The target was a bacterial carboxymuconolactone decarboxylase family protein; the sequence shown may be one domain of it.

Target sequence: MTRITAPVEGPTELDQVWGKRRAYYEIFMQDYNASVGRVDPVLLELCRIRIAELVESGFDLSLRYQPAREAGVTEEKIGAVARYPESALFSDRERAALEFTEQFVIQSSAIFDQDVARVQAHLNAEEFIYLTKALGVMDQFARANSAFRIAPTASAPSTMPAFAARPATA

The starting design was a 79-residue helical minibinder.

Starting design: GEMTVEEAIRLIEILLAELERAAKNDESAENYYRIVLRKVRREAKHVKEEGMSDEEVIREFRKLIRFMRRILRRFRRRR

The starting design was modelled with its second and third helices against the target. On helix 2, Ser28 hydrogen-bonded to target Glu56 and Asn31 to target Arg50, while Tyr32 hydrogen-bonded to the backbone of target Leu54 and lay against Leu54 and Ile106. Ile35 rested on target Glu102 and Ile106. Further along, Arg38 paired with Glu102, Lys39 with Asp115 and Arg42 with Glu99, and Glu43 and His46 reached Gln114. On helix 3, Lys63 covered target Phe112, Phe67 sat on Ile106, Gln107 and Ala110, and Arg74 and Arg78 paired with Glu56. All structures and outcomes reported here were computed by a structure prediction model, not measured, and real binding may differ. Each mutant was compared with the working design, meaning the best one so far.

Arginine 38 to leucine in the binder was predicted to weaken binding to the target. In the working design, Arg38 on helix 2 formed a salt bridge with target Glu102, hydrogen-bonded to Tyr84 and lay against Pro85. The model gave no reliable placement for the mutant, so its new contacts could not be read. The likely reason is that leucine, being uncharged and nonpolar, could replace neither the salt bridge nor the hydrogen bond. The mutation was not kept.

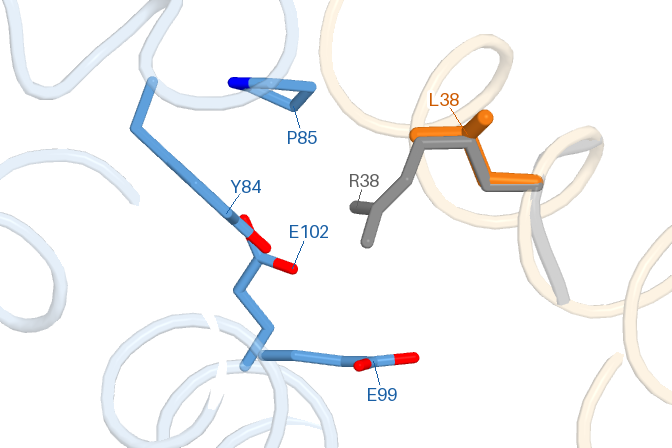
Arginine 38 to leucine, laid onto the earlier design's pose, with the old side chain gray, the new one orange and target residues Tyr84, Pro85, Glu99 and Glu102 blue. Each close-up shows one of several predicted models, with close polar atoms joined by dashes; some don't hold up in repeat predictions, and the text doesn't count them.

The short version for glutamic acid 60 to glutamine: likely better binding, by the model's estimate. Glu60, on helix 3, had made only slight contact with target Phe112. Gln60 formed a hydrogen bond to target Gln114, and nearby Lys39 shifted its packing from Phe112 to Ala110. The gain plausibly came from exchanging a charged side chain with little to do for a neutral, polar one that found a polar partner. Gln60 was carried forward.

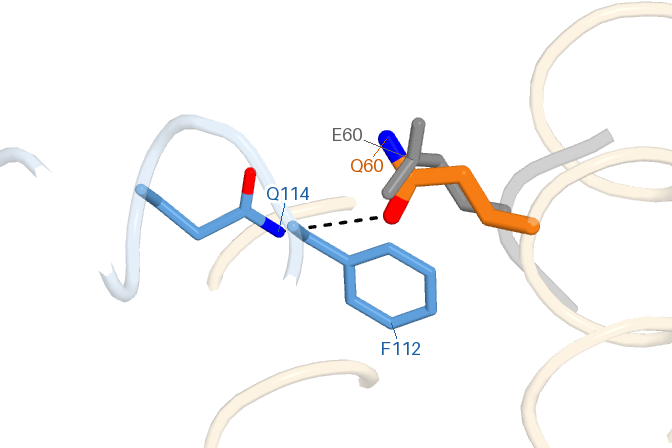
Glutamic acid 60 to glutamine, with target residues Phe112 and Gln114.

Assessed together were asparagine 31 to glutamine, leucine 37 to lysine and lysine 63 to threonine; the binder was predicted to outperform the working design. On helix 2, Asn31 had only brushed target Arg50 and Ala82, whereas the longer Gln31 hydrogen-bonded to Arg50. Residue 37 touched the target neither before nor after. On helix 3, Lys63 had rested on Phe112, and Thr63 covered both Phe112 and Ala110. Glu43 also gained a salt bridge with target Arg118 and packing on Gln114, and Leu64 came to rest on Phe112, while Arg74 lost its hydrogen bond to the backbone of Leu54. The contacts at 31 and 63 fit the improvement, but the mutations were not separated, so none can be credited alone. All three were carried forward.

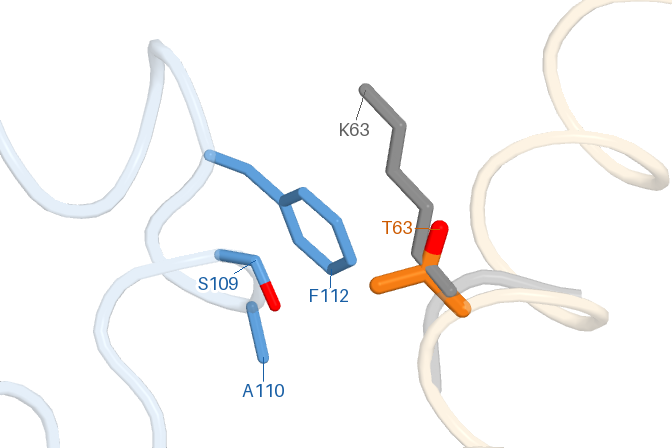
Lysine 63 to threonine, with target residues Ser109, Ala110 and Phe112.

The modelled complex was examined with arginine 38 to glutamine, glutamic acid 43 to asparagine, histidine 46 to isoleucine and arginine 70 to alanine; versus the working design, these were expected to loosen binding to the target. Gln38 kept only faint contact with target Tyr84, Pro85 and Glu99, and the salt bridge with Glu102 was gone. Asn43 still lay against Phe112 but lost its contacts with Gln114 and Arg118. Ile46 stayed on Gln114, as His46 had. Arg70, which had only grazed Gln107, became an alanine that reached nothing. Ile71 also left Ile106, although Ile35 gained Leu54 and Lys39 gained Phe112. Loss of the positive charge at 38 is a plausible contributor, in keeping with the leucine mutant there, but the shares of the four mutations are unknown. None was kept.

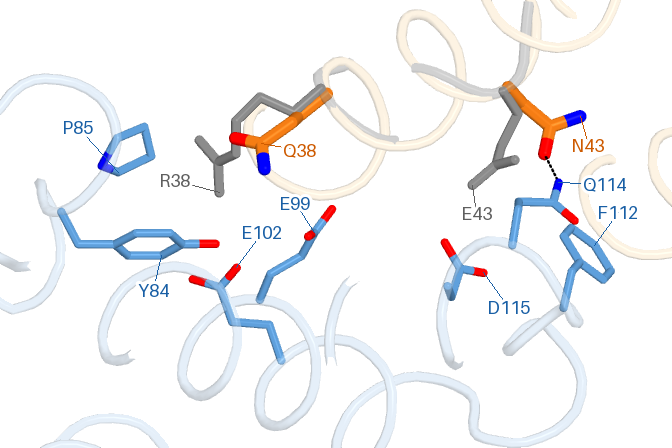
Arginine 38 to glutamine and glutamic acid 43 to asparagine, with target residues Tyr84, Pro85, Glu99, Glu102, Phe112, Gln114 and Asp115.

Isoleucine 35 to leucine, arginine 38 to lysine and glutamic acid 43 to tyrosine in the binder were together predicted to weaken binding to the target greatly. All three positions lie on helix 2. Ile35 had packed against target Glu102 and Ile106, Arg38 had paired with Glu102 and rested on Pro85, and Glu43 had bridged to Arg118 while lying close to the like-charged Asp115. The mutant could not be placed with confidence, so the contacts do not explain the large loss or show which mutation mattered most. The working design stayed as it was.

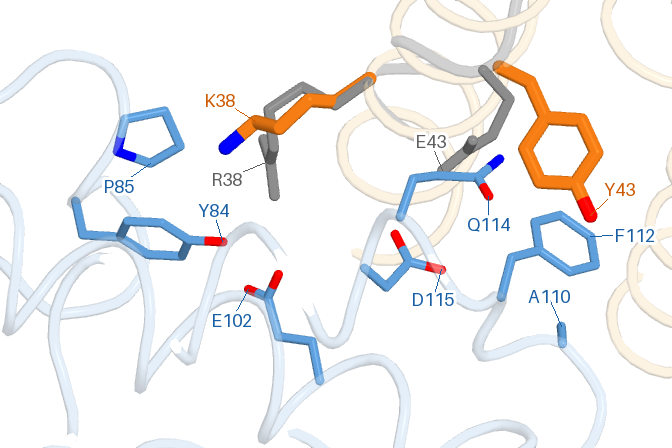
Arginine 38 to lysine and glutamic acid 43 to tyrosine, laid onto the earlier design's pose, with target residues Tyr84, Pro85, Glu102, Ala110, Phe112, Gln114 and Asp115.

The short version for serine 28 to leucine: likely better binding, as modelled. Ser28, near the start of helix 2, had hydrogen-bonded to target Glu56. Leu28 gave up that bond and lay against the same residue instead. The larger nonpolar side chain probably buried more surface than serine could, though a single contact explains the gain only in part. Leu28 was carried forward.

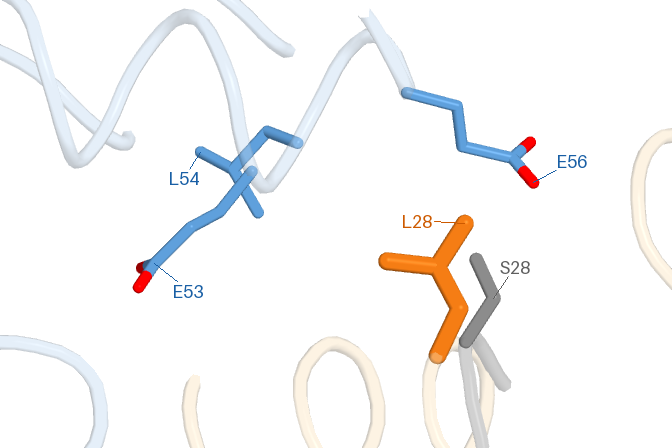
Serine 28 to leucine, with target residues Glu53, Leu54 and Glu56.

Assessed next was glutamic acid 43 to alanine; the binder was predicted to outperform the working design. Glu43 had appeared well occupied, with packing on target Phe112 and Gln114, a hydrogen bond to Gln114 and a salt bridge with Arg118. It also sat near Asp115, which carries the same negative charge. Ala43 kept only a light touch on Phe112, while Lys39 gained packing on that residue. Relief from the repulsion by Asp115 may have outweighed the lost contacts. Asparagine at 43 also removed the charge, but it was tried only alongside other mutations, so its result does not settle the point. Ala43 was carried forward.

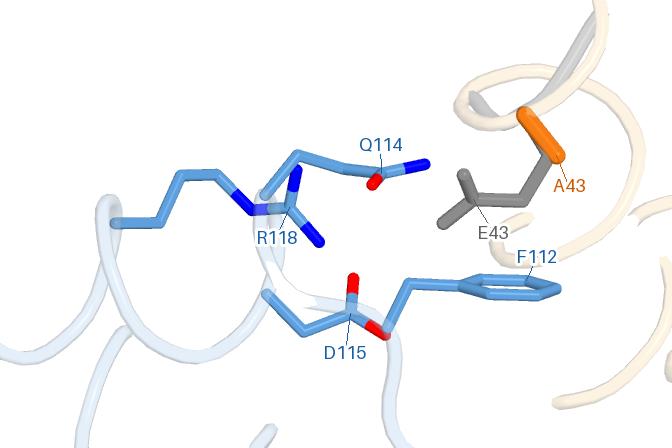
Glutamic acid 43 to alanine, with target residues Phe112, Gln114, Asp115 and Arg118.

The modelled complex was examined with arginine 34 to lysine and with phenylalanine 67, arginine 70 and arginine 74 all changed to tyrosine; versus the working design, the set was expected to loosen binding to the target severely. Lys34 no longer met target Arg83. Tyr67 kept Ile106 and Gln107 but lost Ala110, and Tyr70 lost Gln107. Tyr74 only skimmed Glu56, where Arg74 had formed a salt bridge as well as a hydrogen bond to the backbone of Leu54. Lys39 and Arg42 also lost contacts with Gln103 and Arg118. Tyrosine has no positive charge to pair with Glu56, which may account for part of the loss, but the four mutations were not separated. None was kept.

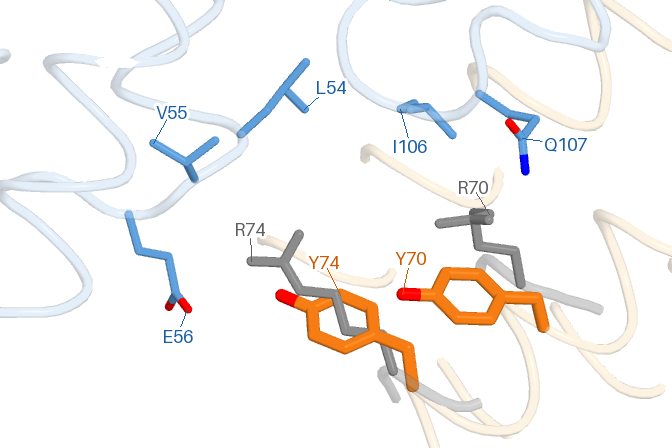
Arginine 70 to tyrosine and arginine 74 to tyrosine, with target residues Leu54, Val55, Glu56, Ile106 and Gln107.

Arginine 34 to lysine in the binder, made alone, was predicted to leave binding to the target about as it was. Arg34, on helix 2, had lain against target Arg83, a residue of like charge. Lys34 made no lasting contact with the target. An arginine beside another arginine was probably contributing little, so losing the contact cost little. The working design kept Arg34.

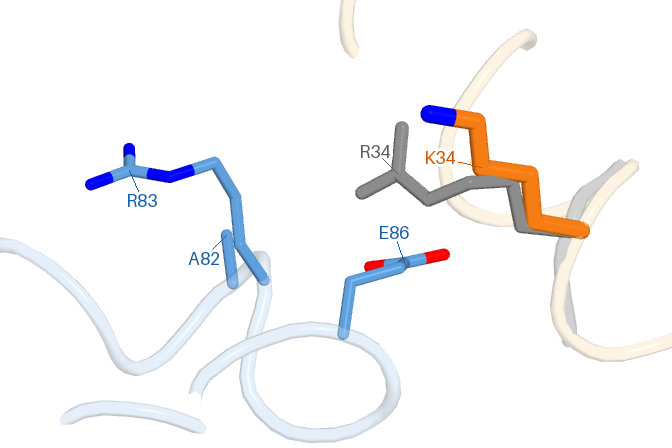
Arginine 34 to lysine, with target residues Ala82, Arg83 and Glu86.

The short version for isoleucine 35 to phenylalanine: likely much worse binding, in the model's view. Phe35 kept the contacts of Ile35 with target Glu102 and Ile106 and even added Gln103. Its neighbours fared less well: Lys39 lost its packing on Phe112, and Arg74 lost its hydrogen bond to the backbone of Leu54. Arg70 exchanged packing on Gln107 for a hydrogen bond to it. The bulkier aromatic ring may have fitted poorly at this central position and disturbed the residues around it. The working design kept Ile35.

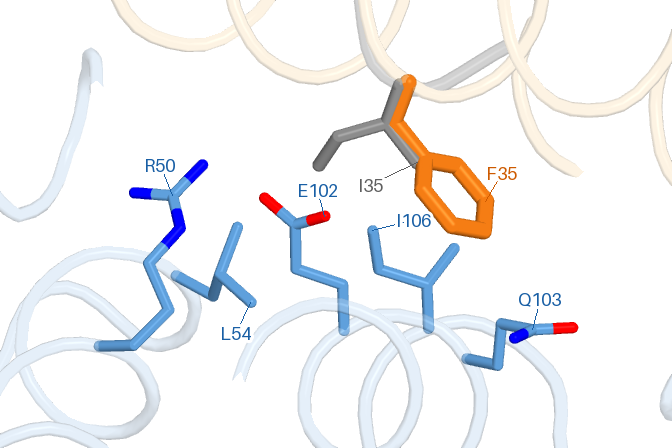
Isoleucine 35 to phenylalanine, with target residues Arg50, Leu54, Glu102, Gln103 and Ile106.

Assessed together were arginine 34 to glutamine, histidine 46 to leucine, glutamine 60 to serine and arginine 66 to glutamine; the binder was predicted to underperform the working design by a wide margin. Gln34 and Gln66 made no lasting contact, while Leu46 remained on target Gln114. At position 60, the packing on Phe112 and the hydrogen bond to Gln114 disappeared, leaving a hydrogen bond from the binder's own backbone to Gln107. Elsewhere, Lys39 left Ala110, Leu64 left Phe112 and Arg78 lost its salt bridge with Glu56. Serine's shorter side chain may have been one cause, but the set does not isolate it. None of the four was kept.

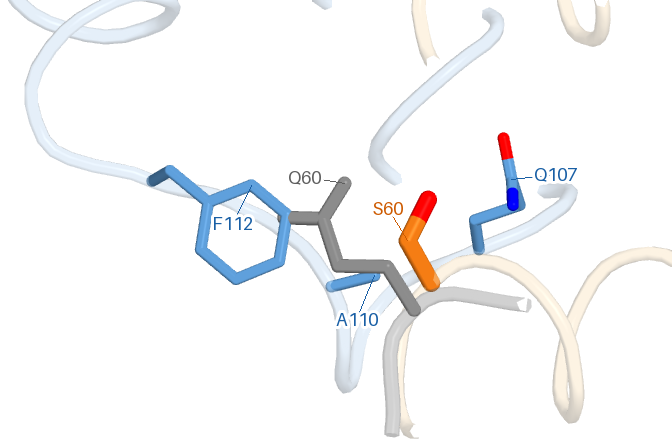
Glutamine 60 to serine, with the old binder laid onto the new pose and target residues Gln107, Ala110 and Phe112.

The modelled complex was examined with glutamic acid 30 to aspartic acid, lysine 39 to valine, arginine 42 to glutamine and arginine 78 to phenylalanine; versus the working design, the set was expected to loosen binding to the target. Asp30 lost a salt bridge with target Arg83. Val39 kept only packing on Gln103, where Lys39 had also bonded to Gln103 and the backbone of Ala110, paired with Asp115 and covered Ala110 and Phe112. Gln42 held on to Arg118 but lost the salt bridge with Glu99, and Phe78 no longer met Glu56. Leu28 and Ile35 gained packing on Leu54, which evidently did not compensate. The loss of several charge pairs at once is the likeliest reason, with no single mutation identified. The working design was unchanged.

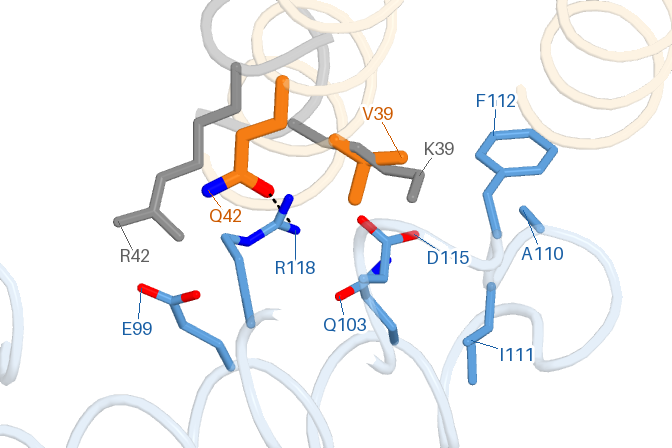
Lysine 39 to valine and arginine 42 to glutamine, with target residues Glu99, Gln103, Ala110, Ile111, Phe112, Asp115 and Arg118.

Arginine 34 to glutamic acid in the binder was predicted to leave binding to the target about as it was. The charge was reversed beside target Arg83, yet Glu34 formed no lasting contact there. As with lysine, the result suggests that this position carried little of the predicted binding. Arg34 was retained.

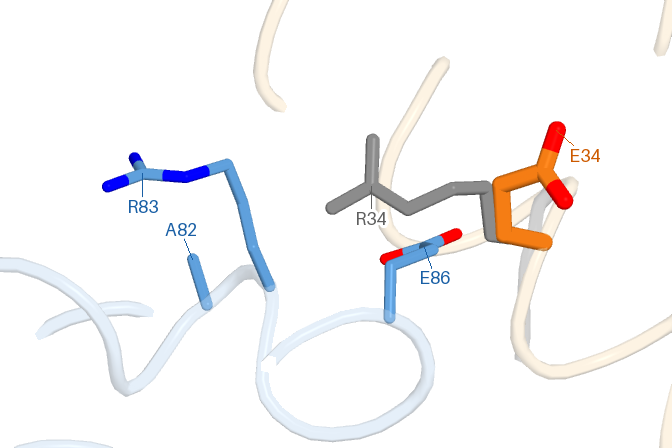
Arginine 34 to glutamic acid, with target residues Ala82, Arg83 and Glu86.

The short version for leucine 64 to tryptophan, arginine 66 to threonine and arginine 74 to tyrosine, made together: likely much worse binding, as computed. On helix 3, Trp64 moved from target Phe112 to Ala110, Thr66 touched nothing, and Tyr74 retained only a weak contact with Glu56. Lys39 lost its hydrogen bonds to Gln103 and the backbone of Ala110, though it gained a salt bridge with Glu99. Leu28 and Ile35 both gained Leu54. Tryptophan's bulk may have displaced Lys39, but the loss of Arg74 could have mattered as much. None of the three was kept.

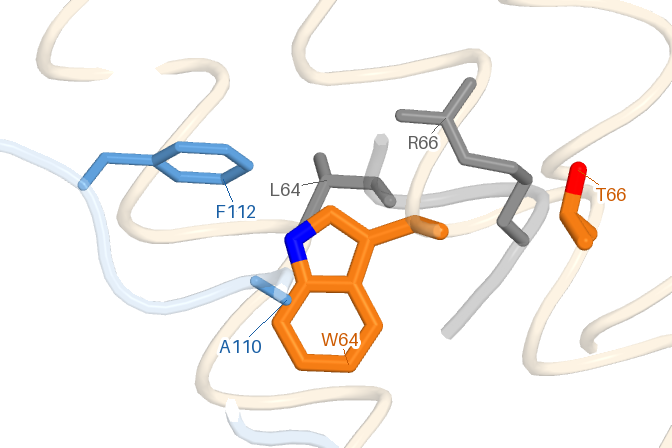
Leucine 64 to tryptophan and arginine 66 to threonine, with target residues Ala110 and Phe112.

Assessed alone was arginine 42 to glutamine; the binder was predicted to perform like the working design. Arg42 had paired with target Glu99 while lying against the like-charged Arg118. Gln42 hydrogen-bonded to both. The lost salt bridge was probably offset by the end of the repulsion and by the new hydrogen bonds. The working design kept Arg42.

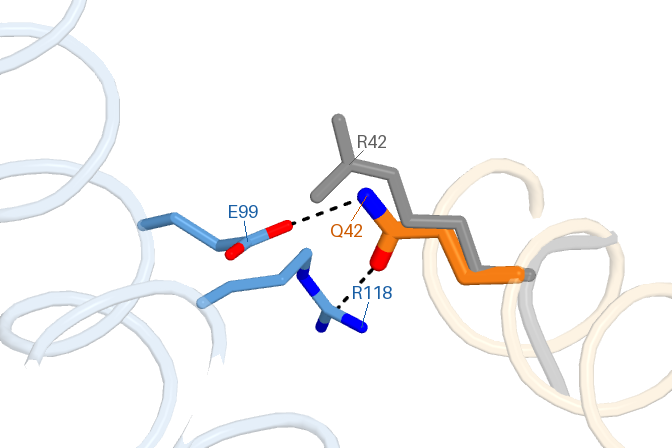
Arginine 42 to glutamine, with target residues Glu99 and Arg118.

The modelled complex was examined with tyrosine 32 to phenylalanine, phenylalanine 67 to isoleucine and arginine 78 to alanine; versus the working design, the set was expected to loosen binding to the target. Phe32 stayed on Leu54 but lost Ile106 and, lacking tyrosine's hydroxyl, the hydrogen bond to the backbone of Leu54. Ile67 kept Gln107 and Ala110 but not Ile106, and Ala78 could not pair with Glu56. Ile71 also left Ile106, and Arg74 lost its bond to the backbone of Leu54. These losses fit the outcome, but their separate weights are unknown. None of the mutations was kept.

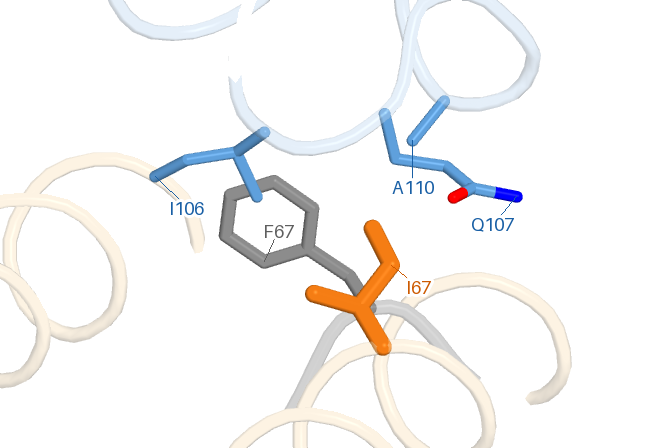
Phenylalanine 67 to isoleucine, with target residues Ile106, Gln107 and Ala110.

Arginine 10 to alanine, alanine 29 to glycine, phenylalanine 67 to leucine and arginine 74 to lysine in the binder were together predicted to strengthen binding to the target. Residues 10 and 29 met the target neither before nor after. Leu67 kept only Gln107, losing Ile106 and Ala110, and Lys74 lost both the salt bridge with Glu56 and the hydrogen bond to the backbone of Leu54. Ile71 left Ile106, while Leu28 and Ile35 gained packing on Leu54. The same two gains had appeared in mutants predicted to be worse, so the contacts do not really explain this improvement, and no single mutation can be credited. All four were carried forward.

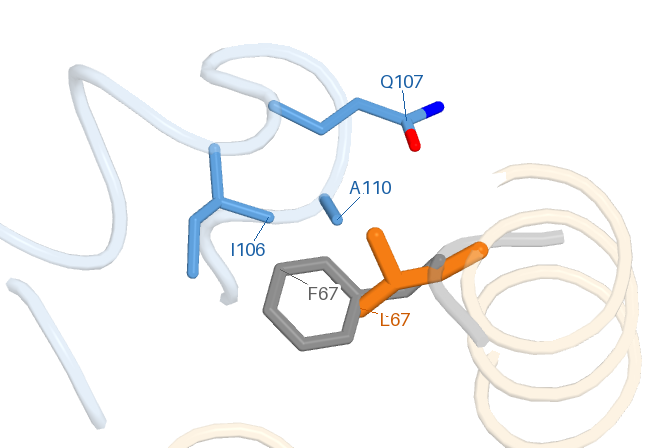
Phenylalanine 67 to leucine, with target residues Ile106, Gln107 and Ala110.

This last mutant was the best design overall, and it was predicted to bind far better than the starting design.

Final design: GEMTVEEAIALIEILLAELERAAKNDELGEQYYRIVKRKVRRAAKHVKEEGMSDEEVIRQFRTLIRLMRRILRKFRRRR

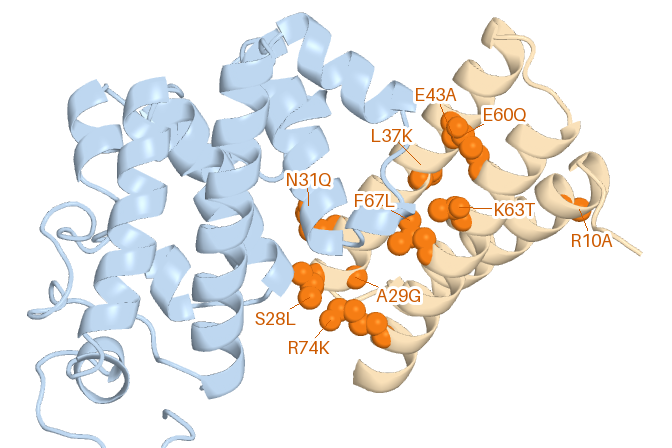
The whole final complex, with the target pale blue, the binder pale orange and the side chains that differ from the starting design shown as orange spheres.

Taken together, the predictions favored a binder that laid helix 2 along the target and used helix 3 to cover Phe112 and Gln107. Two positions on helix 2 had the clearest requirements. Position 35 favored isoleucine, since phenylalanine alone was strongly disfavored, and position 38 favored arginine over leucine beside Pro85 and Glu102. Near Glu56, leucine at 28 was preferred to serine. Close to Asp115, alanine at 43 was preferred to glutamic acid, which suggests avoiding negative charge there. At position 60, glutamine was preferred to glutamic acid and could bond to Gln114.

Other preferences rest on combined mutations and are less certain. They include a long polar side chain at 31 to reach Arg50, tyrosine at 32, lysine at 39 to pair with Asp115, threonine at 63, leucine at 64 and arginine at 78 to pair with Glu56. Leucine at 67 and lysine at 74 appeared in the best design, whereas tyrosine at either position appeared only in sets predicted to be much worse. Positions 34 and 42 were tolerant when changed alone, which leaves them open for other needs. The predictions advise against added aromatic bulk at the centre of the interface, and against removing several charge pairs at once.